The surface to be bound on the CXXX repeat peptide modification system protein of Tissierella carlieri is chemically mixed. Its helical stretches expose lysines beside isoleucines and tyrosines, and the loop between them carries aspartates. An antibody Fv has to cover the greasy side chains without stranding the neighboring charges away from water or a partner.

Target sequence: MWKLNGEEFKEIEDLFEKKIALKNLTKIVDADNQKLYDKLIKYYSKTVHQFNFWWDNMVKKYNWEMNN

Starting Fv: VH: EVKLEESGGGLVQPGGSMKLSCAASGFKSNPVFYDWVRQSPEKGLEWVAEIDFLGDSPATNYAESVKGRFTISRDDSRSVVYLQMNNLKPEDTGIYYCTGNHLRYWGQGTTLTVSS VL: DIVLTQSPASLAVSLGQRATISCRASESVTKLGYSFLNWFQQKAGQPPKFLIYAASELYSGVPARFSGSGSGTDFSLIIHPVEEDDTAVYFCQQSLTDPPTFGGGTKLEIK

Structure prediction before any mutation:
Amino acid sequence: MWKLNGEEFKEIEDLFEKKIALKNLTKIVDADNQKLYDKLIKYYSKTVHQFNFWWDNMVKKYNWEMNN
Amino acid sequence: EVKLEESGGGLVQPGGSMKLSCAASGFKSNPVFYDWVRQSPEKGLEWVAEIDFLGDSPATNYAESVKGRFTISRDDSRSVVYLQMNNLKPEDTGIYYCTGNHLRYWGQGTTLTVSS
Amino acid sequence: DIVLTQSPASLAVSLGQRATISCRASESVTKLGYSFLNWFQQKAGQPPKFLIYAASELYSGVPARFSGSGSGTDFSLIIHPVEEDDTAVYFCQQSLTDPPTFGGGTKLEIK
């Protein structure tokens, strides 16, 4: 079972909500507005990278006994 | 002119495998988001899978009914999206559409029939 | 999963009249003032065609006689005036909550 402290839990919750919000914005912005769409995609990609990086670190920190 | 073109459908026995391809052309740049959507008389339109572009690795998501059996992938150098379908069931029968940019663009579909 | 219920299942409308198609969601598909509710048109033998996003925004190239309204759980597609070319099945679709889901469709016929 994952045991996150309160700060770790808040950080992943914030990143997850940001990821979802940015993806949702790509569904309601006209893709033909290329300047705005490209900005939105850039921020979405950055947030996904941050989320995956955080997730990988937590898996390594807590996953020793389950995968090895 | 934007075009999505599916291929690879056909008749397959239950438990079999099939790989669908989707060739994308005419986009100013490769779509970030691709989805597969299927359609049957029994279930109507049903979302199957999505894939988006991530620098190092794509993010994927699947309908519960296909998790563990289907794999979506993409090759942006060839502008192609794939759907690998394993352990096929009669319930998977339908027309499979390749879609882009949050279902804005649709191909003509390719038909999969899973029957003895 | 969010269930989208369309009504009526079919309707026949005279040329030039108004068609109204309803879509009701089992949960809100509106978040922070944005409705994640799309409409599609599917003619016989063709793939679905994207018409409306964000409940009321017309996609590029869609005629102004199509309009959408609603928020939360209740949405409508309005076609006025209907033209012979509008014979099709119309679907609503939500994209707020995974998995994305579709309505069962409404068949429109022009007399």

All structures and binding outcomes here come from computation, and none is measured. Residues are numbered sequentially along each chain, not by an antibody scheme. Antibody residues are marked VH or VL, and unmarked residues belong to the target.

In the starting model, VH Phe33 lies against Lys23, Thr26, Ile41 and Tyr44, while VH His102 sits on Thr26 and Lys27. VL Tyr34, Phe36, Tyr53 and Ala54 gather around Ile28. Each design is built on, and compared with, the best so far, called the reference.

## Design 1

VH N101T + VL S60R is predicted to boost binding. In CDR-L2, VL Ser60 only grazes Asp32, whereas the longer, positively charged arginine packs against this loop residue and forms a salt bridge. VH Thr101 stays marginal, brushing Ala31 as well as the Tyr37 that the asparagine brushed. The salt bridge is the likelier source of the gain, although neither mutation is tested alone. Both enter the reference.

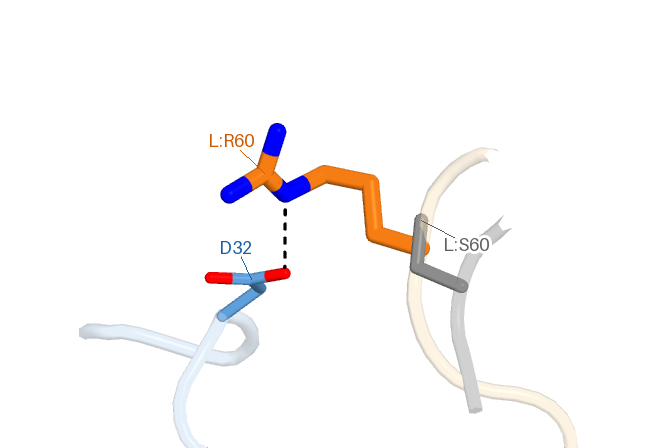
VL S60R beside Asp32, with the old side chain in gray, the new one in orange and target residues in blue. Dashes in these pictures mark polar contacts in a single prediction; only those that persist from model to model count as bonds in the text.

## Design 2

VL Y59N + VL S95M is predicted to be neutral. VL position 59 skims Asp32 as either tyrosine or asparagine. VL position 95 keeps its hydrogen bond to Lys27, which it makes through its backbone, so the side chain can plausibly change at little cost. The reference stands.

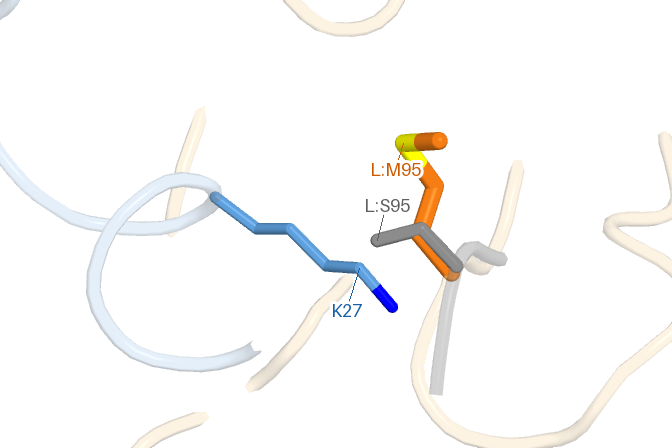
VL S95M with Lys27.

## Design 3

The calculation disfavors VH H102N + VL R60S. VH His102 of CDR-H3 hydrogen-bonds to Thr26 and packs on Thr26 and Lys27, but asparagine makes only glancing contact there and with Tyr37. The return to VL Ser60 also removes the Asp32 salt bridge. New contacts from VH Thr101 to Tyr37 and from VH Arg104 to the Thr26 backbone evidently do not compensate. Either loss could be responsible, and neither mutation is kept.

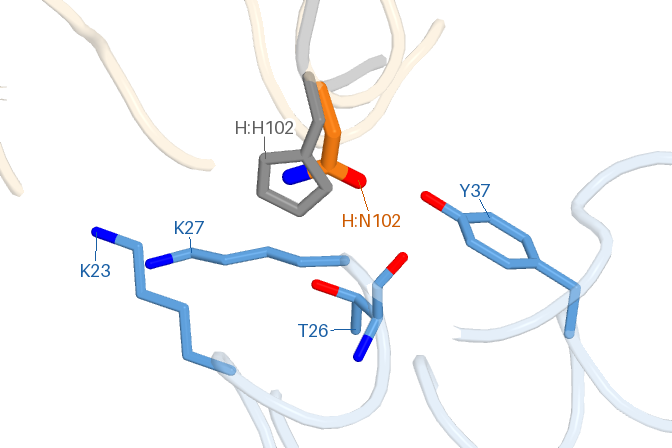
VH H102N among Lys23, Thr26, Lys27 and Tyr37.

## Design 4

VH F53L + VL Y59H leaves predicted binding about the same. VH Phe53 in CDR-H2 has no steady target contact, and leucine just reaches Ser45. VL His59 is as marginal at Asp32 as the tyrosine. Both positions appear peripheral, and added packing of VH Thr101 on Tyr37 brings no evident benefit. The reference is unchanged.

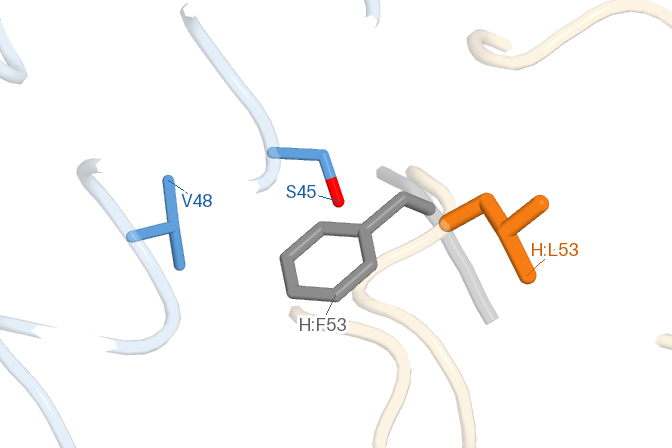
VH F53L near Ser45 and Val48.

## Design 5

For VH F53Y, the predicted effect is neutral. The added hydroxyl finds no partner on the target, and the ring still lacks a steady contact. Neighboring VH Asp52 gains a salt bridge with Lys23 in this model, without an overall gain. VH Phe53 stays.

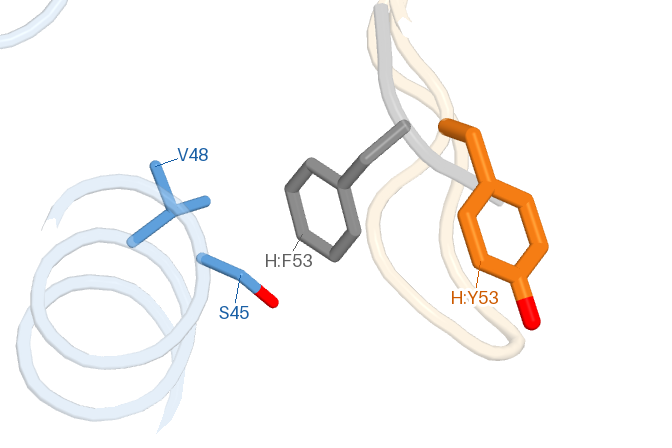
VH F53Y near Ser45 and Val48.

## Design 6

VH R104P + VL F36R is predicted to be strongly deleterious. In the reference, VH Arg104 hydrogen-bonds to the Lys27 backbone, and VL Phe36 of CDR-L1 packs on Asn24, Lys27 and Ile28. The mutant cannot be placed on the target with confidence, so there are no new contacts to read. Proline cannot donate a hydrogen bond and may distort CDR-H3, while arginine at VL position 36 would bring positive charge close to Lys27. These remain conjectures, and both mutations are discarded.

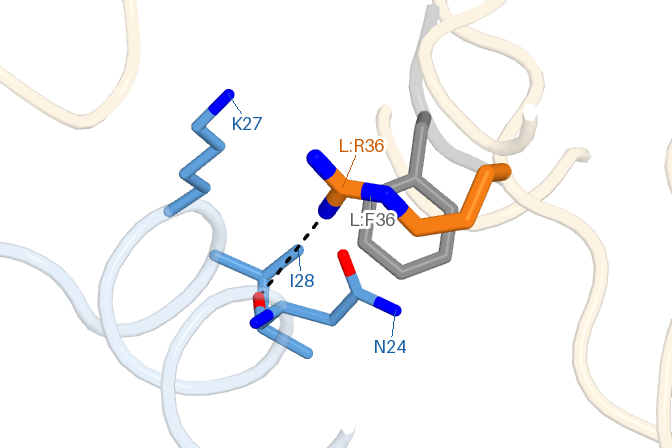
VL F36R with Asn24, Lys27 and Ile28.

## Design 7

The calculation neither favors nor disfavors VH E50T + VL F36Y. VL Tyr36 preserves the aromatic packing on Asn24, Lys27 and Ile28. VH Thr50 gives up the glutamate's salt bridge with Lys23 and makes no steady contact. That bridge may be worth little here, unless the tyrosine masks its loss. The reference is retained.

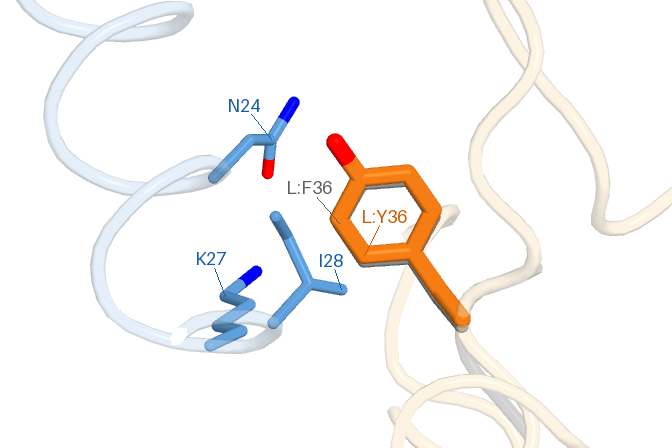
VL F36Y against Asn24, Lys27 and Ile28.

## Design 8

VL F36N + VL Y53W is predicted to diminish binding. The small, polar VL Asn36 still packs on Ile28 but no longer on Asn24 or Lys27. At framework position VL 53, tryptophan extends the tyrosine's coverage of Ile28 and Val29 to Asp30, and VL Ser95 now packs on Lys27. Loss of the VL Phe36 ring probably outweighs these additions, though the tryptophan may carry its own cost. Neither is adopted.

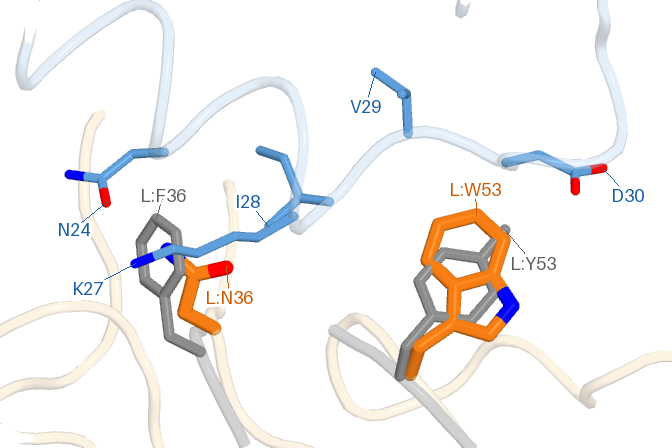
VL Y53W and VL F36N along Asn24, Lys27, Ile28, Val29 and Asp30.

## Design 9

VH F33H + VL A54T is disfavored by the calculation. VH Phe33 of CDR-H1 spans Lys23, Thr26, Ile41 and Tyr44, whereas histidine holds no steady contact. Its smaller, more polar ring seems poorly suited to this largely nonpolar patch. VL Thr54 packs on Ile28 as alanine does, although VL Tyr53 loses Val29. The histidine is the likelier cause, and the pair is dropped.

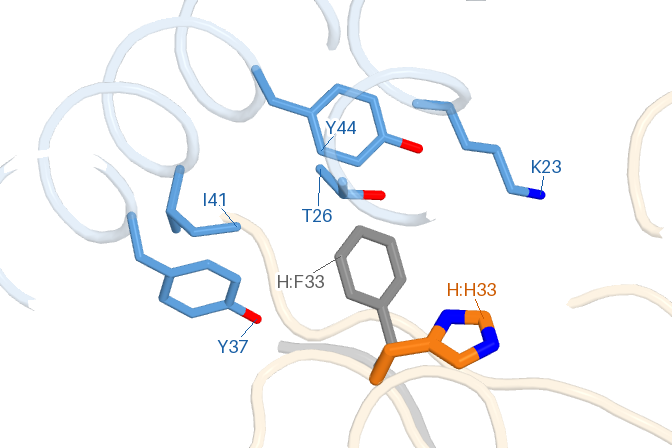
VH F33H facing Lys23, Thr26, Tyr37, Ile41 and Tyr44.

## Design 10

Predicted binding diminishes with VL Y53V + VL R60A. Valine is too short to reproduce the tyrosine's packing on Ile28 and Val29, and merely grazes Lys27 and Ile28. Alanine has neither the reach nor the charge to pair with Asp32. Both mutations thin the contact at the loop end of the site, and their shares cannot be separated. The reference holds.

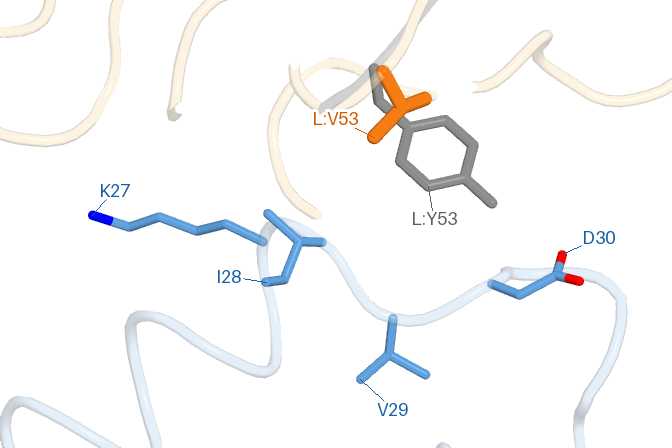
VL Y53V near Lys27, Ile28, Val29 and Asp30.

## Design 11

VH F53V is neutral in the calculation. Valine, like phenylalanine, has no steady contact with the target. Together with the leucine and tyrosine results, this suggests that side-chain size matters little here. The mutation is not carried forward.

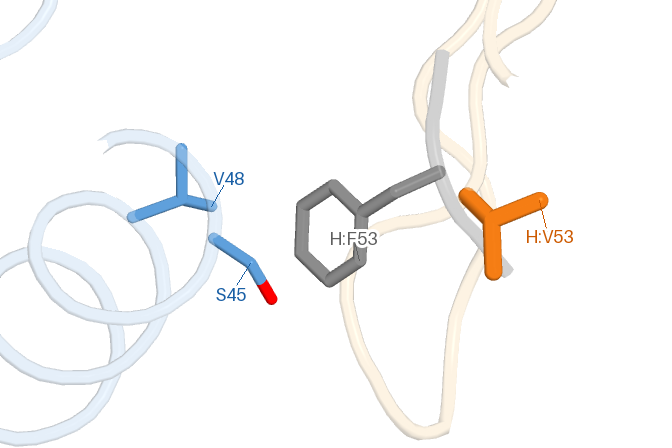
VH F53V near Ser45 and Val48.

## Design 12

VH K28Q + VL F36Q is predicted to be deleterious. VH Lys28 hydrogen-bonds to Gln34 in the reference, and glutamine reduces this to a light touch. VL Gln36 hydrogen-bonds to the Asn24 backbone and packs on Lys27, but leaves Ile28, while VL Tyr53 loses Val29. A polar bond may be a poor substitute for an aromatic face here, though the VH change could also contribute. Both are set aside.

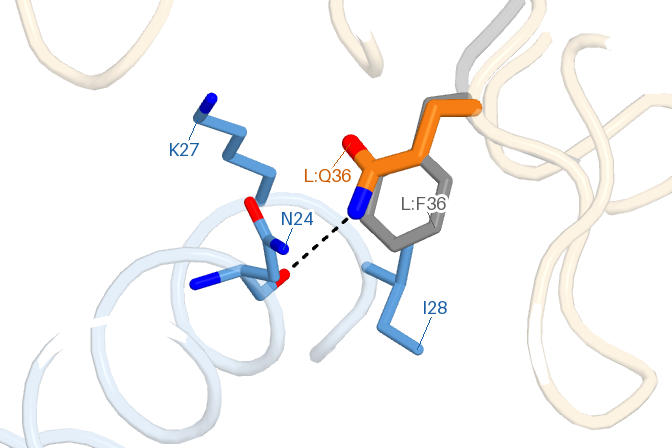
VL F36Q with Asn24, Lys27 and Ile28.

## Design 13

The calculation favors VH D52E. Aspartate at this CDR-H2 position hydrogen-bonds to Tyr44. Glutamate, longer by a methylene, keeps that bond, packs on Tyr44 and forms a salt bridge with Lys23. Nearby, VH Asp56 gains a hydrogen bond to His49, while VH Phe33 loses its packing on Thr26.

This mutation earns the credit alone, and since charge is unchanged, reach is the likely explanation. A Lys23 bridge from this position brings no gain in design 5, so the added packing and the His49 bond may matter too. VH Glu52 joins the reference.

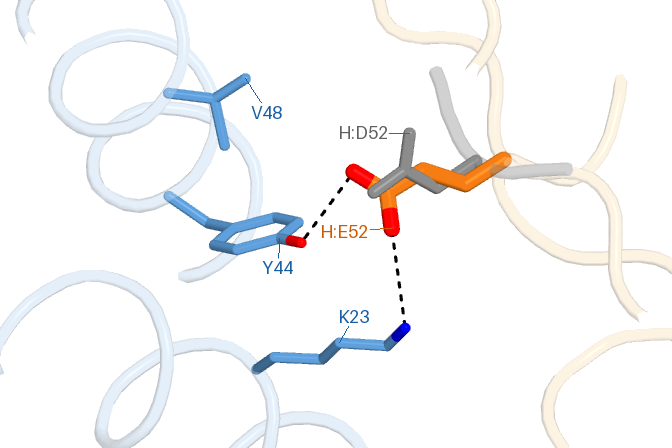
VH D52E with Lys23, Tyr44 and Val48.

## Design 14

VH F33E + VH L54I is predicted to diminish binding. VH Phe33 packs on Lys23 and Tyr44 in the current reference, but glutamate scarcely meets Lys23, despite its complementary charge. VH Ile54 preserves the leucine's packing on Tyr44, Ser45 and Val48, which points to the lost ring as the problem. New contacts from VH Ser29 to Tyr37 and Asp38 do not rescue the design, and the reference stays.

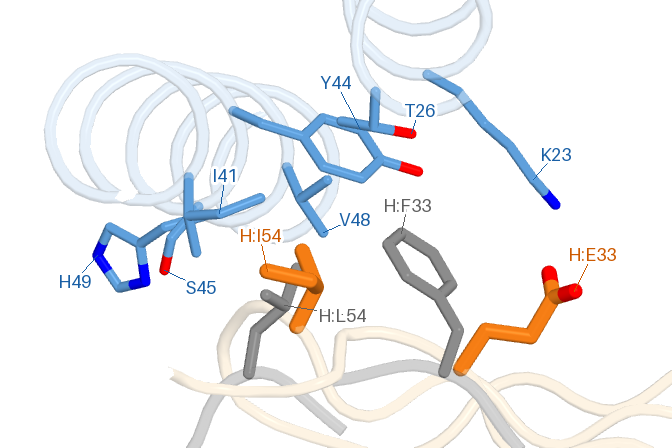
VH L54I and VH F33E with Lys23, Thr26, Ile41, Tyr44, Ser45, Val48 and His49.

## Design 15

On its own, VH H102S is predicted to be strongly deleterious. Serine still packs on Lys27 but loses the histidine's hydrogen bond and packing at Thr26. The effect spreads: VL Phe36 and VL Ser95 both lose their hold on Lys27. VH Arg104 picks up the Thr26 backbone and Ala31, and VL Tyr34 reaches Leu25, suggesting a shifted pose. The histidine ring appears to help seat both chains, and it is retained.

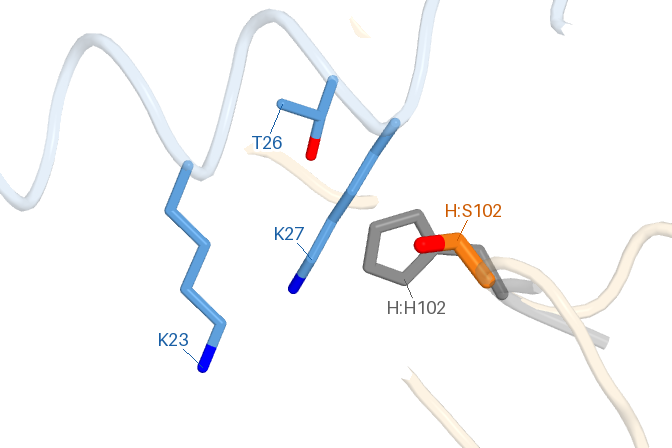
VH H102S beside Lys23, Thr26 and Lys27.

## Design 16

VH F33W + VL E57K is predicted to be beneficial. The larger indole keeps the phenylalanine's packing on Lys23 and Tyr44 and recovers Thr26 and Ile41. VL Glu57 has no steady contact, and lysine only brushes Ile28. Fuller nonpolar coverage is the more visible explanation, but the charge reversal could also help near the loop's aspartates. Both mutations enter the reference.

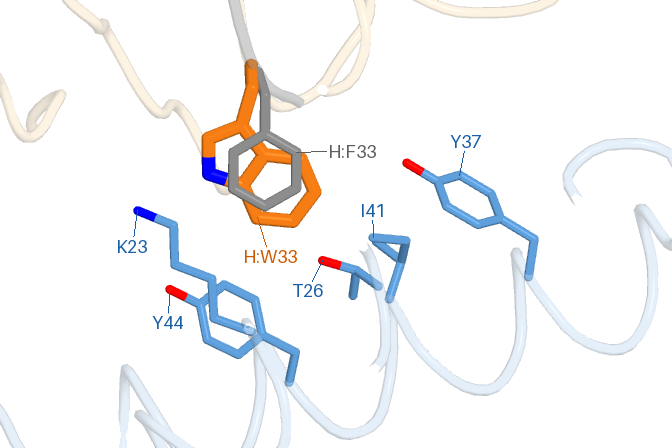
VH F33W with Lys23, Thr26, Tyr37, Ile41 and Tyr44.

## What the predictions favor

Design 16 is the best overall, carrying VH F33W + D52E + N101T and VL E57K + S60R. Its predicted binding is far better than that of the starting Fv, and its modelled interface is moderately confident.

Final Fv: VH: EVKLEESGGGLVQPGGSMKLSCAASGFKSNPVWYDWVRQSPEKGLEWVAEIEFLGDSPATNYAESVKGRFTISRDDSRSVVYLQMNNLKPEDTGIYYCTGTHLRYWGQGTTLTVSS VL: DIVLTQSPASLAVSLGQRATISCRASESVTKLGYSFLNWFQQKAGQPPKFLIYAASKLYRGVPARFSGSGSGTDFSLIIHPVEEDDTAVYFCQQSLTDPPTFGGGTKLEIK

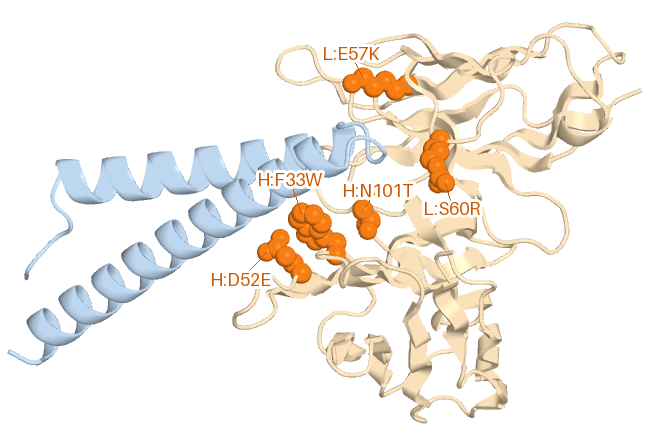
The whole final complex, with the target in pale blue, the Fv in pale orange and side chains that differ from the start as orange spheres.

The predictions favor ring side chains on the helical surface and long charged side chains that reach their partners. The clearest evidence, from single mutations, supports histidine at VH 102 against Thr26 and Lys27, and glutamate at VH 52 beside Lys23 and Tyr44.

Paired mutations point to a large hydrophobic aromatic at VH 33, best seen with tryptophan, and to phenylalanine or tyrosine at VL 36, over Asn24, Lys27 and Ile28. They also support arginine at VL 60 for Asp32 and, less firmly, keeping tyrosine at VL 53 and arginine at VH 104. VH 53, VL 59 and VL 95 tolerate the substitutions tried, with no predicted gain.

The calculations argue against shrinking VH His102, shortening VL Arg60, or replacing the hydrophobic ring at VH 33 or VL 36 with a polar or charged group, even one that offers a hydrogen bond or a complementary charge.